# Reading a Minibinder Interface, Side Chain by Side Chain

Our target is a four helix bundle protein from the Bacteroidota/Chlorobiota group.

Target sequence: MCTIYNAQCTMKVKEESIKYGNVVLEKSFNFSVRILNLYRFLLKQDRSLEPILKQILRSGTSIGANITEAQNASSIKDFINKLNISLKEARETEYWLNLINASNIIDEKSFKSLQADCKELIKLLISIIKTAKNNSK

Starting binder: DPFILEAIRLFGENALLRLQGMKKAGNTELFDKNKARFRKIFEEQAKTDADVAALMDELFSLL

The two are predicted to dock like this:
Amino acid sequence: MCTIYNAQCTMKVKEESIKYGNVVLEKSFNFSVRILNLYRFLLKQDRSLEPILKQILRSGTSIGANITEAQNASSIKDFINKLNISLKEARETEYWLNLINASNIIDEKSFKSLQADCKELIKLLISIIKTAKNNSK
Amino acid sequence: DPFILEAIRLFGENALLRLQGMKKAGNTELFDKNKARFRKIFEEQAKTDADVAALMDELFSLL
Repeated sequence: MCTIYNAQCTMKVKEESIKYGNVVLEKSFNFSVRILNLYRFLLKQDRSLEPILKQILRSGTSIGANITEAQNASSIKDFINKLNISLKEARETEYWLNLINASNIIDEKSFKSLQADCKELIKLLISIIKTAKNNSK
Repeated sequence: DPFILEAIRLFGENALLRLQGMKKAGNTELFDKNKARFRKIFEEQAKTDADVAALMDELFSLL
């Protein structure tokens, strides 16, 4: 029951908070590497795609950067705000993935795999934000 | 390829923000792990592309 928002636990809370932060940060970094690889792959196939590829690269790499900022937040309100920004970036990334898929420029298997990773990050962020809001009441 | 260099810069600048945040939080283990992963992503390309190598040197100098 110890989380990063529960100040009643001491050493155990800090250890579990670091582990939760590490999991979300690691998953977001892995996702950003996959988005960079998608960028490289599609740019090679059709350079006219670059404006869209730049957008998904920006949003995809910003997810983890905002999670890191949340972990250095000065208050629980600031923490929630930073995670909402990360969530917005993740939802924007999902939008760009859907657009790319609708254009039939990536195979279905690759799209489904990337979409699954993006949805996992969204679900994790929503869960963390919900818990933080409940604890701040 | 200027598009590739711009993409590496964008990715790298966000990776720096992550690394700087881990350093500020005192998360040394995660910092070391992610720094090594960031370096490895471009290691092979940097061997054959001097512009990529210079960009990576620039980005790591900001840590």

Every structure and binding effect we discuss is predicted by computation, and none is measured.

## Step 1

We begin on the binder's first helix with Phe3 to Asn and Asn14 to His. Phe3 rests against target Leu43, Arg47 and Glu50, while Asn14 hydrogen-bonds to target Thr61. The pair is predicted to render the binder far less potent. No reliable bound structure emerges, so contacts cannot tell us why.

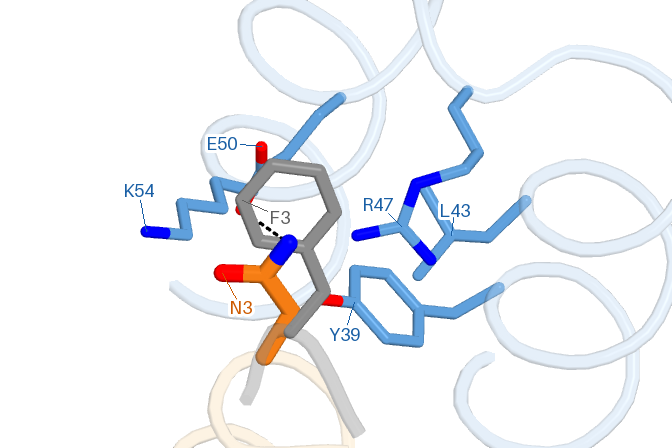
Phe3 to Asn near target Tyr39, Leu43 and Arg47, with the old side chain gray, the new orange and target residues blue. Each close-up shows one of several predicted models, with close polar atoms joined by dashes; the discussion ignores those that don't recur across predictions.

## Step 2

Next come Lys24 to Arg, late in the first helix, and Phe42 to Trp, in the second. Lys24 touches target Asn72, and Phe42 touches target Leu36 and Arg40. So here's the deal: predicted binding is much worse. Arg24 only grazes Asn72, and Trp42 keeps just Leu36. Either larger side chain may fit poorly.

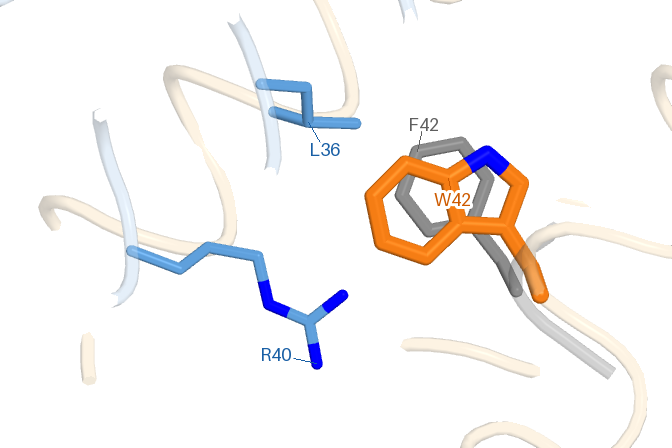
Phe42 to Trp near target Leu36 and Arg40.

## Step 3

Now take Asp1 to Glu, at the binder's tip, where Asp1 forms a salt bridge with target Arg47. For this binder, the mutation greatly hinders modelled binding. Glu1 hardly contacts Arg47, though that alone scarcely explains so large a loss.

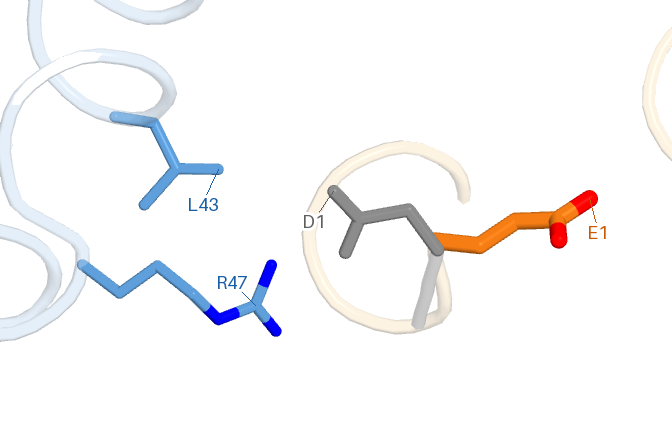
Asp1 to Glu beside target Leu43 and Arg47.

## Step 4

On the second helix, we try Arg37 to Leu. The arginine lies against target Phe29 and hydrogen-bonds to target Asn30. Predicted binding drops sharply. Leucine still touches the ring but cannot form the hydrogen bond, suggesting that arginine's polar tip matters.

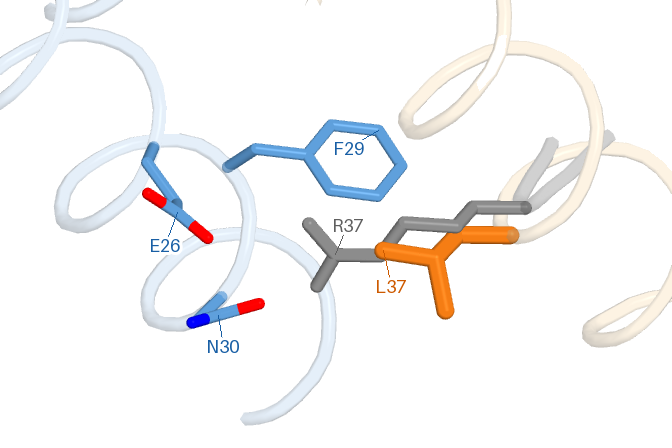
Arg37 to Leu near target Phe29 and Asn30.

## Step 5

Consider Phe3 to Asp, beside target Leu43, Arg47 and Glu50, together with Lys24 to Gln, beside target Asn72. Computed target engagement is greatly reduced relative to the working design, still our starting sequence. Asp3 pairs with Arg47 but approaches the like-charged Glu50, Gln24 merely brushes Asn72, and binder Arg18 loses its hydrogen bonds. Any of these could contribute.

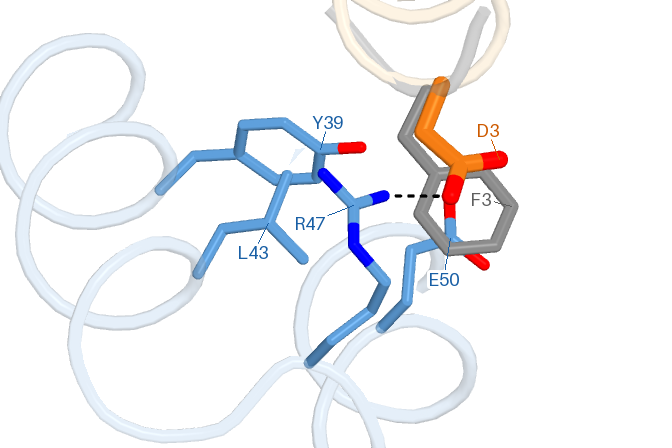
Phe3 to Asp among target Tyr39, Leu43, Arg47 and Glu50.

## Step 6

Arg37 to Glu reverses the charge facing target Phe29 and Asn30. In the model, this renders the binder far less potent, with no dependable bound structure. Repulsion from nearby target Glu26 is one possible cause.

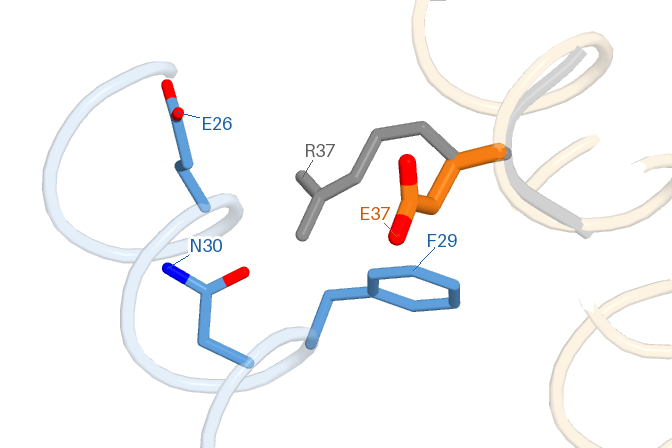
Arg37 to Glu, overlaid on the earlier pose, near target Glu26, Phe29 and Asn30.

## Step 7

Back on the first helix, we have Arg18 to Tyr. On the target, the arginine hydrogen-bonds to Ser28 and the Leu25 backbone, and touches Phe29, Gly64 and Ala65. Here's the deal with this variant: it is predicted to bind better, and we carry it forward. Tyrosine keeps the backbone bond and adds packing against target Leu25 and Thr68. A ring with a polar tip seems to suit this largely nonpolar patch.

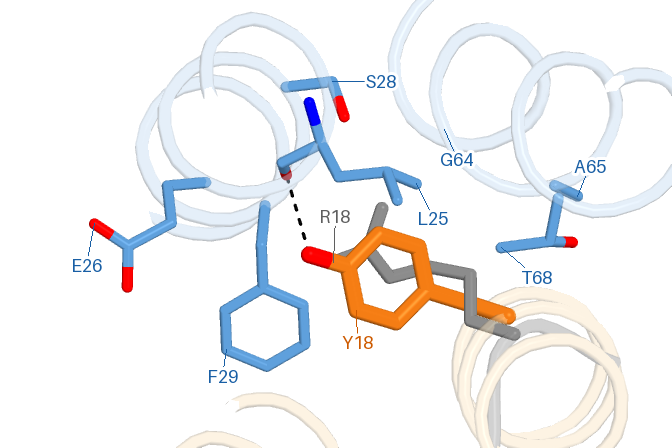
Arg18 to Tyr among target Leu25, Phe29, Gly64 and Thr68.

## Step 8

Now we combine Asp1 to Glu, opposite target Arg47, with Arg37 to Met, opposite target Phe29 and Asn30. The pair hinders predicted binding. Glu1 keeps the salt bridge this time, while Met37 touches Phe29 without bonding to Asn30. That echoes step 4, although binder Gln45 also loses its bond to target Arg40.

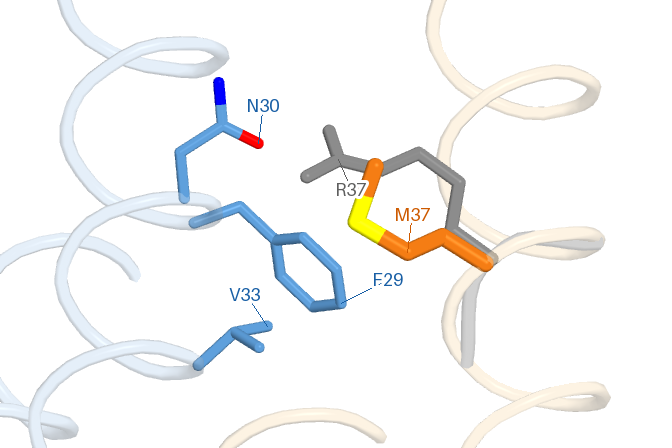
Arg37 to Met near target Phe29, Asn30 and Val33.

## Step 9

Glu6 to Gln changes a first-helix residue that only skims target Lys54. Computed binding stays level, so Glu6 remains. Glutamine hydrogen-bonds to target Glu50 and leans on Lys54, apparently for little net gain.

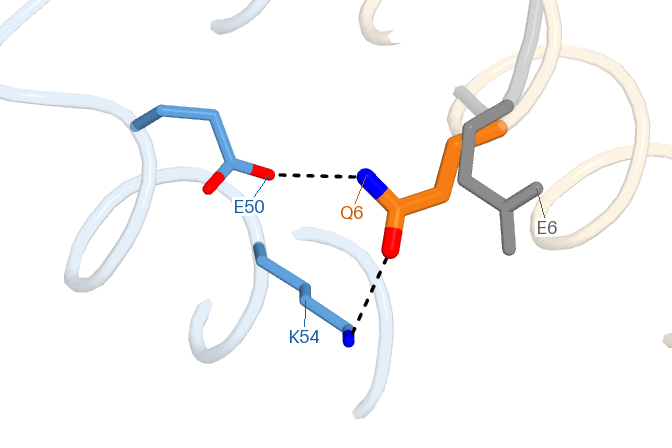
Glu6 to Gln beside target Glu50 and Lys54.

## Step 10

Further along that helix come Leu10 to Ile and Leu17 to Arg. Leu10 sits against target Leu57 and Arg58, while Leu17 just reaches target Ala65 and Thr68. Predicted engagement improves, and both join the working design. Ile10 adds contact with target Lys54. Arg17 rests on Ala65, hydrogen-bonds to target Asn66 and forms a salt bridge with target Glu69. Better packing, charge pairing or both could be responsible.

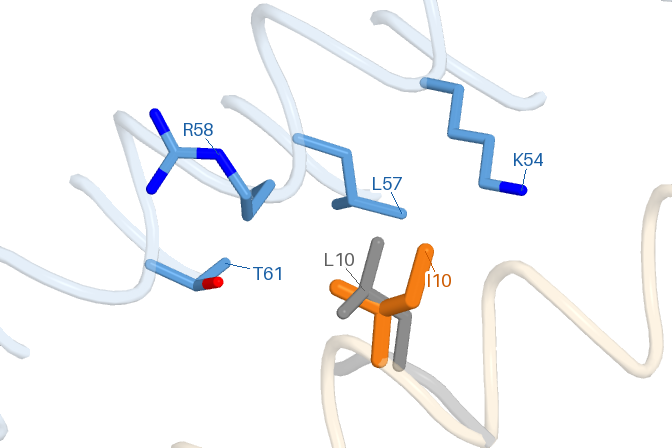
Leu10 to Ile among target Lys54, Leu57 and Arg58.

## Step 11

What about Glu6 to Arg? In the working design, Glu6 now forms a salt bridge with target Lys54. The mutation leaves the modelled binder neither more nor less potent, so we keep Glu6. Arg6 pairs with target Glu50 while sitting near the positive Lys54. With both charges nearby, it probably just trades partners.

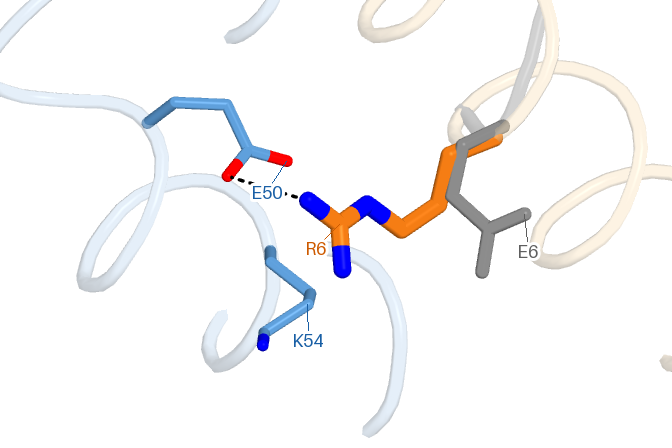
Glu6 to Arg beside target Glu50 and Lys54.

## Step 12

Arg17 to Lys changes the residue contacting target Ala65, Asn66 and Glu69. So here's the deal: predicted binding is about the same, and Arg17 stays. Lysine retains only the Ala65 contact, so arginine's polar bonds may be worth less than they appear.

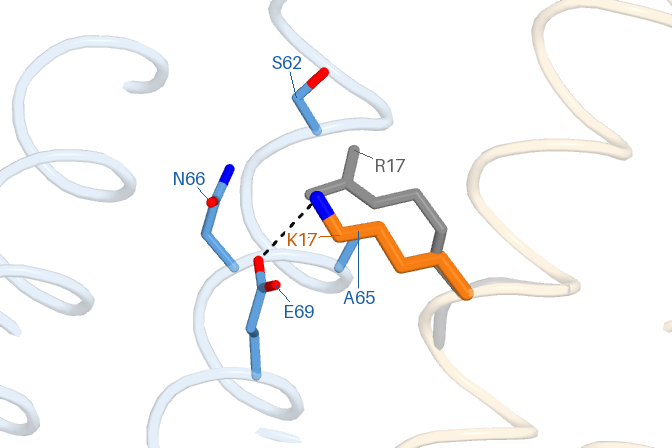
Arg17 to Lys near target Ala65, Asn66 and Glu69.

## Step 13

Midway along the first helix, we try Asn14 to Leu. The asparagine currently hydrogen-bonds to target Thr61 and Ser62. For this binder, the mutation severely hinders computed binding. Leucine is similar in size and still touches Thr61, but offers those hydroxyl groups no partner, which likely explains the cost.

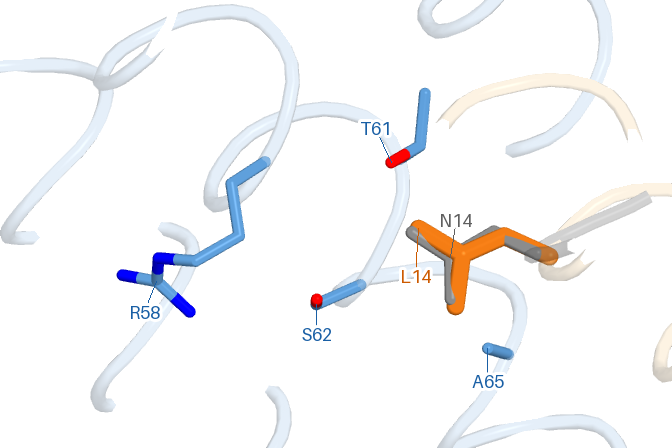
Asn14 to Leu near target Thr61 and Ser62.

## Step 14

Here is Phe3 to Asn alone. Phe3 touches target Leu43, Arg47 and Glu50, and its backbone bonds to target Tyr39. Predicted binding holds level, and Phe3 stays. Asn3 keeps only Leu43, so the ring seems dispensable here. That casts suspicion on His14 in step 1, though the surrounding design has changed.

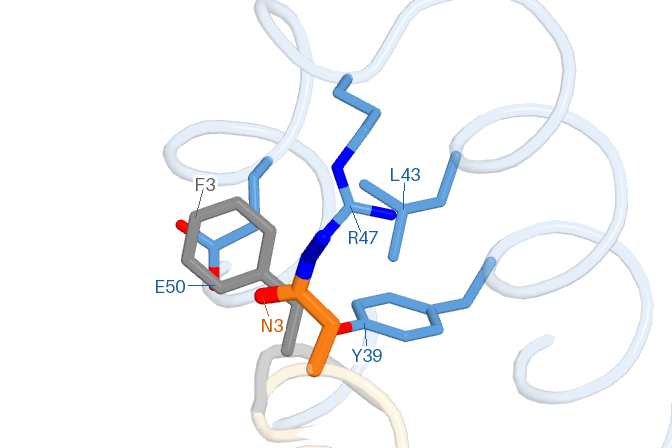
Phe3 to Asn among target Tyr39, Leu43, Arg47 and Glu50.

## Step 15

Ile10 to Thr alters the side chain lying against target Lys54, Leu57 and Arg58. Modelled engagement falls far below the working design's, and no trustworthy pose appears. Presumably the smaller, more polar threonine poorly covers the leucine and the hydrocarbon stems of its charged neighbours.

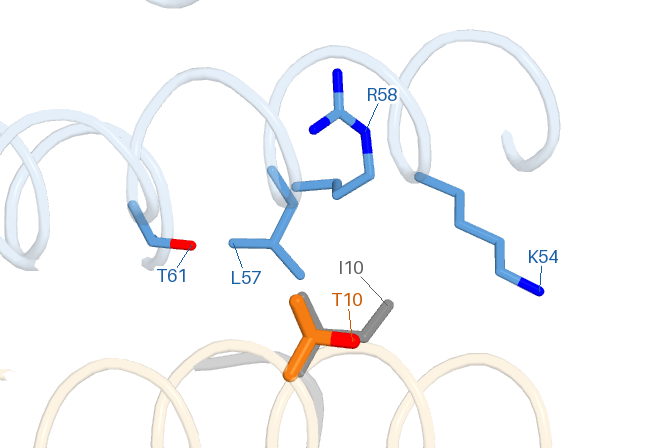
Ile10 to Thr, overlaid on the earlier pose, near target Lys54, Leu57 and Arg58.

## Step 16

Now we pair Tyr18 to Gln with Lys33 to His. Tyr18 spans target Leu25, Phe29, Gly64, Ala65 and Thr68, while Lys33, on the second helix, forms a salt bridge with target Glu26. Together they are predicted to render the binder less potent. Gln18 reaches only target Ser28 and Gly64, and His33 hydrogen-bonds to Glu26. Lost ring packing and lost charge pairing are both plausible causes.

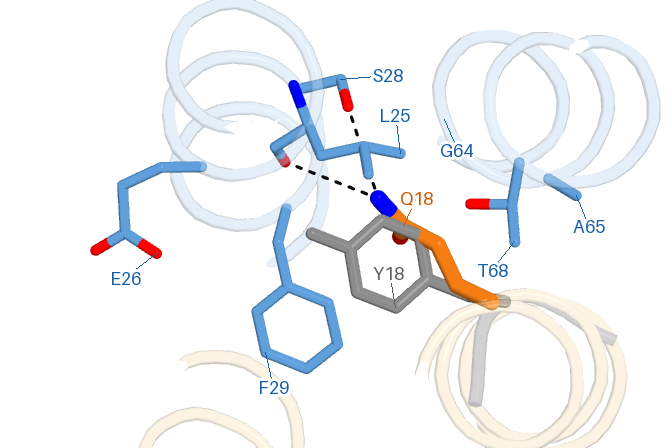
Tyr18 to Gln among target Leu25, Ser28, Phe29 and Gly64.

## Step 17

Next are Ile4 to Thr and Ile10 to Leu, on the first helix. Ile4 touches target Leu43, and Ile10 touches target Lys54, Leu57 and Arg58. This variant is expected to bind about the same, so both isoleucines stay. Thr4 makes no lasting contact, while Leu10 keeps Lys54 and Leu57. Leucine seems adequate, hinting that position 17 mattered in step 10.

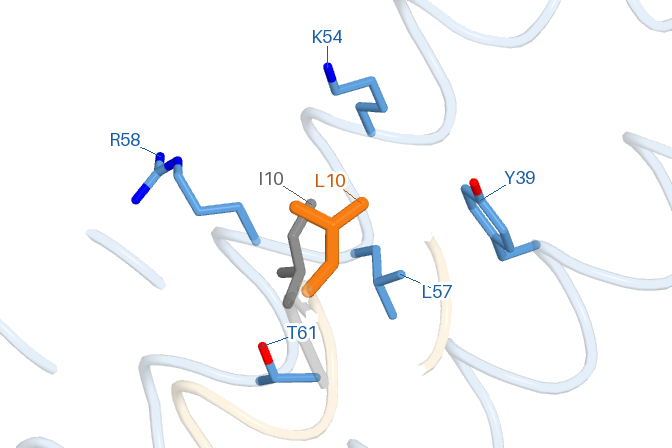
Ile10 to Leu near target Lys54, Leu57 and Arg58.

## Step 18

Take Met22 to Leu, on the first helix, with Phe38 to Ala, on the second. Met22 contacts target Leu25 and Thr68, and Phe38 contacts target Phe29. For this binder, the pair helps predicted binding, and we keep both. Leu22 holds the same partners, while Ala38 scarcely reaches Phe29. The contacts do not explain the gain.

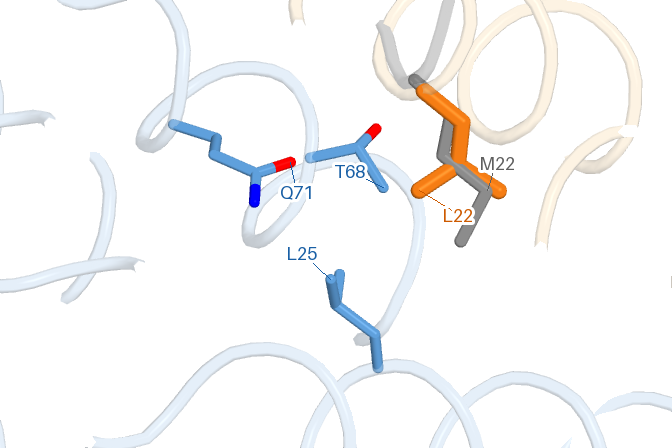
Met22 to Leu near target Leu25, Thr68 and Gln71.

## What this target wants

Our best design carries Ile10, Arg17, Tyr18, Leu22 and Ala38, and is predicted to bind far better than the start.

Final binder: DPFILEAIRIFGENALRYLQGLKKAGNTELFDKNKARARKIFEEQAKTDADVAALMDELFSLL

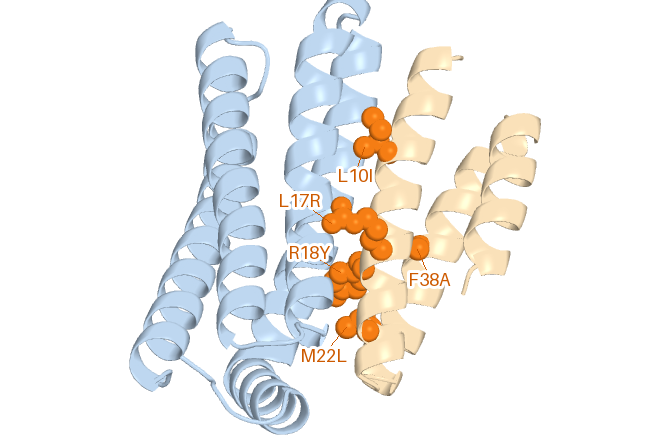
The whole complex, with the target pale blue, the binder pale orange and side chains that differ from the start as orange spheres.

So what should you take away? Along the binder's first helix, the predictions favor isoleucine or leucine at position 10 against target Leu57, asparagine at 14 for target Thr61 and Ser62, and tyrosine at 18 across target Leu25, Phe29 and Thr68. Position 17 accepts either arginine or lysine. On the second helix, they favor arginine at 37, which both covers target Phe29 and bonds to target Asn30. Binder Leu22 and Ala38 are supported only as a pair.

Binder position 6 tolerates either charge, and position 3 can do without its ring in a later design. The predictions argue against threonine at 10, leucine at 14, and nonpolar or acidic replacements at 37. They also counsel caution with glutamate at 1 and, from paired mutations only, with aspartate at 3 or tryptophan at 42.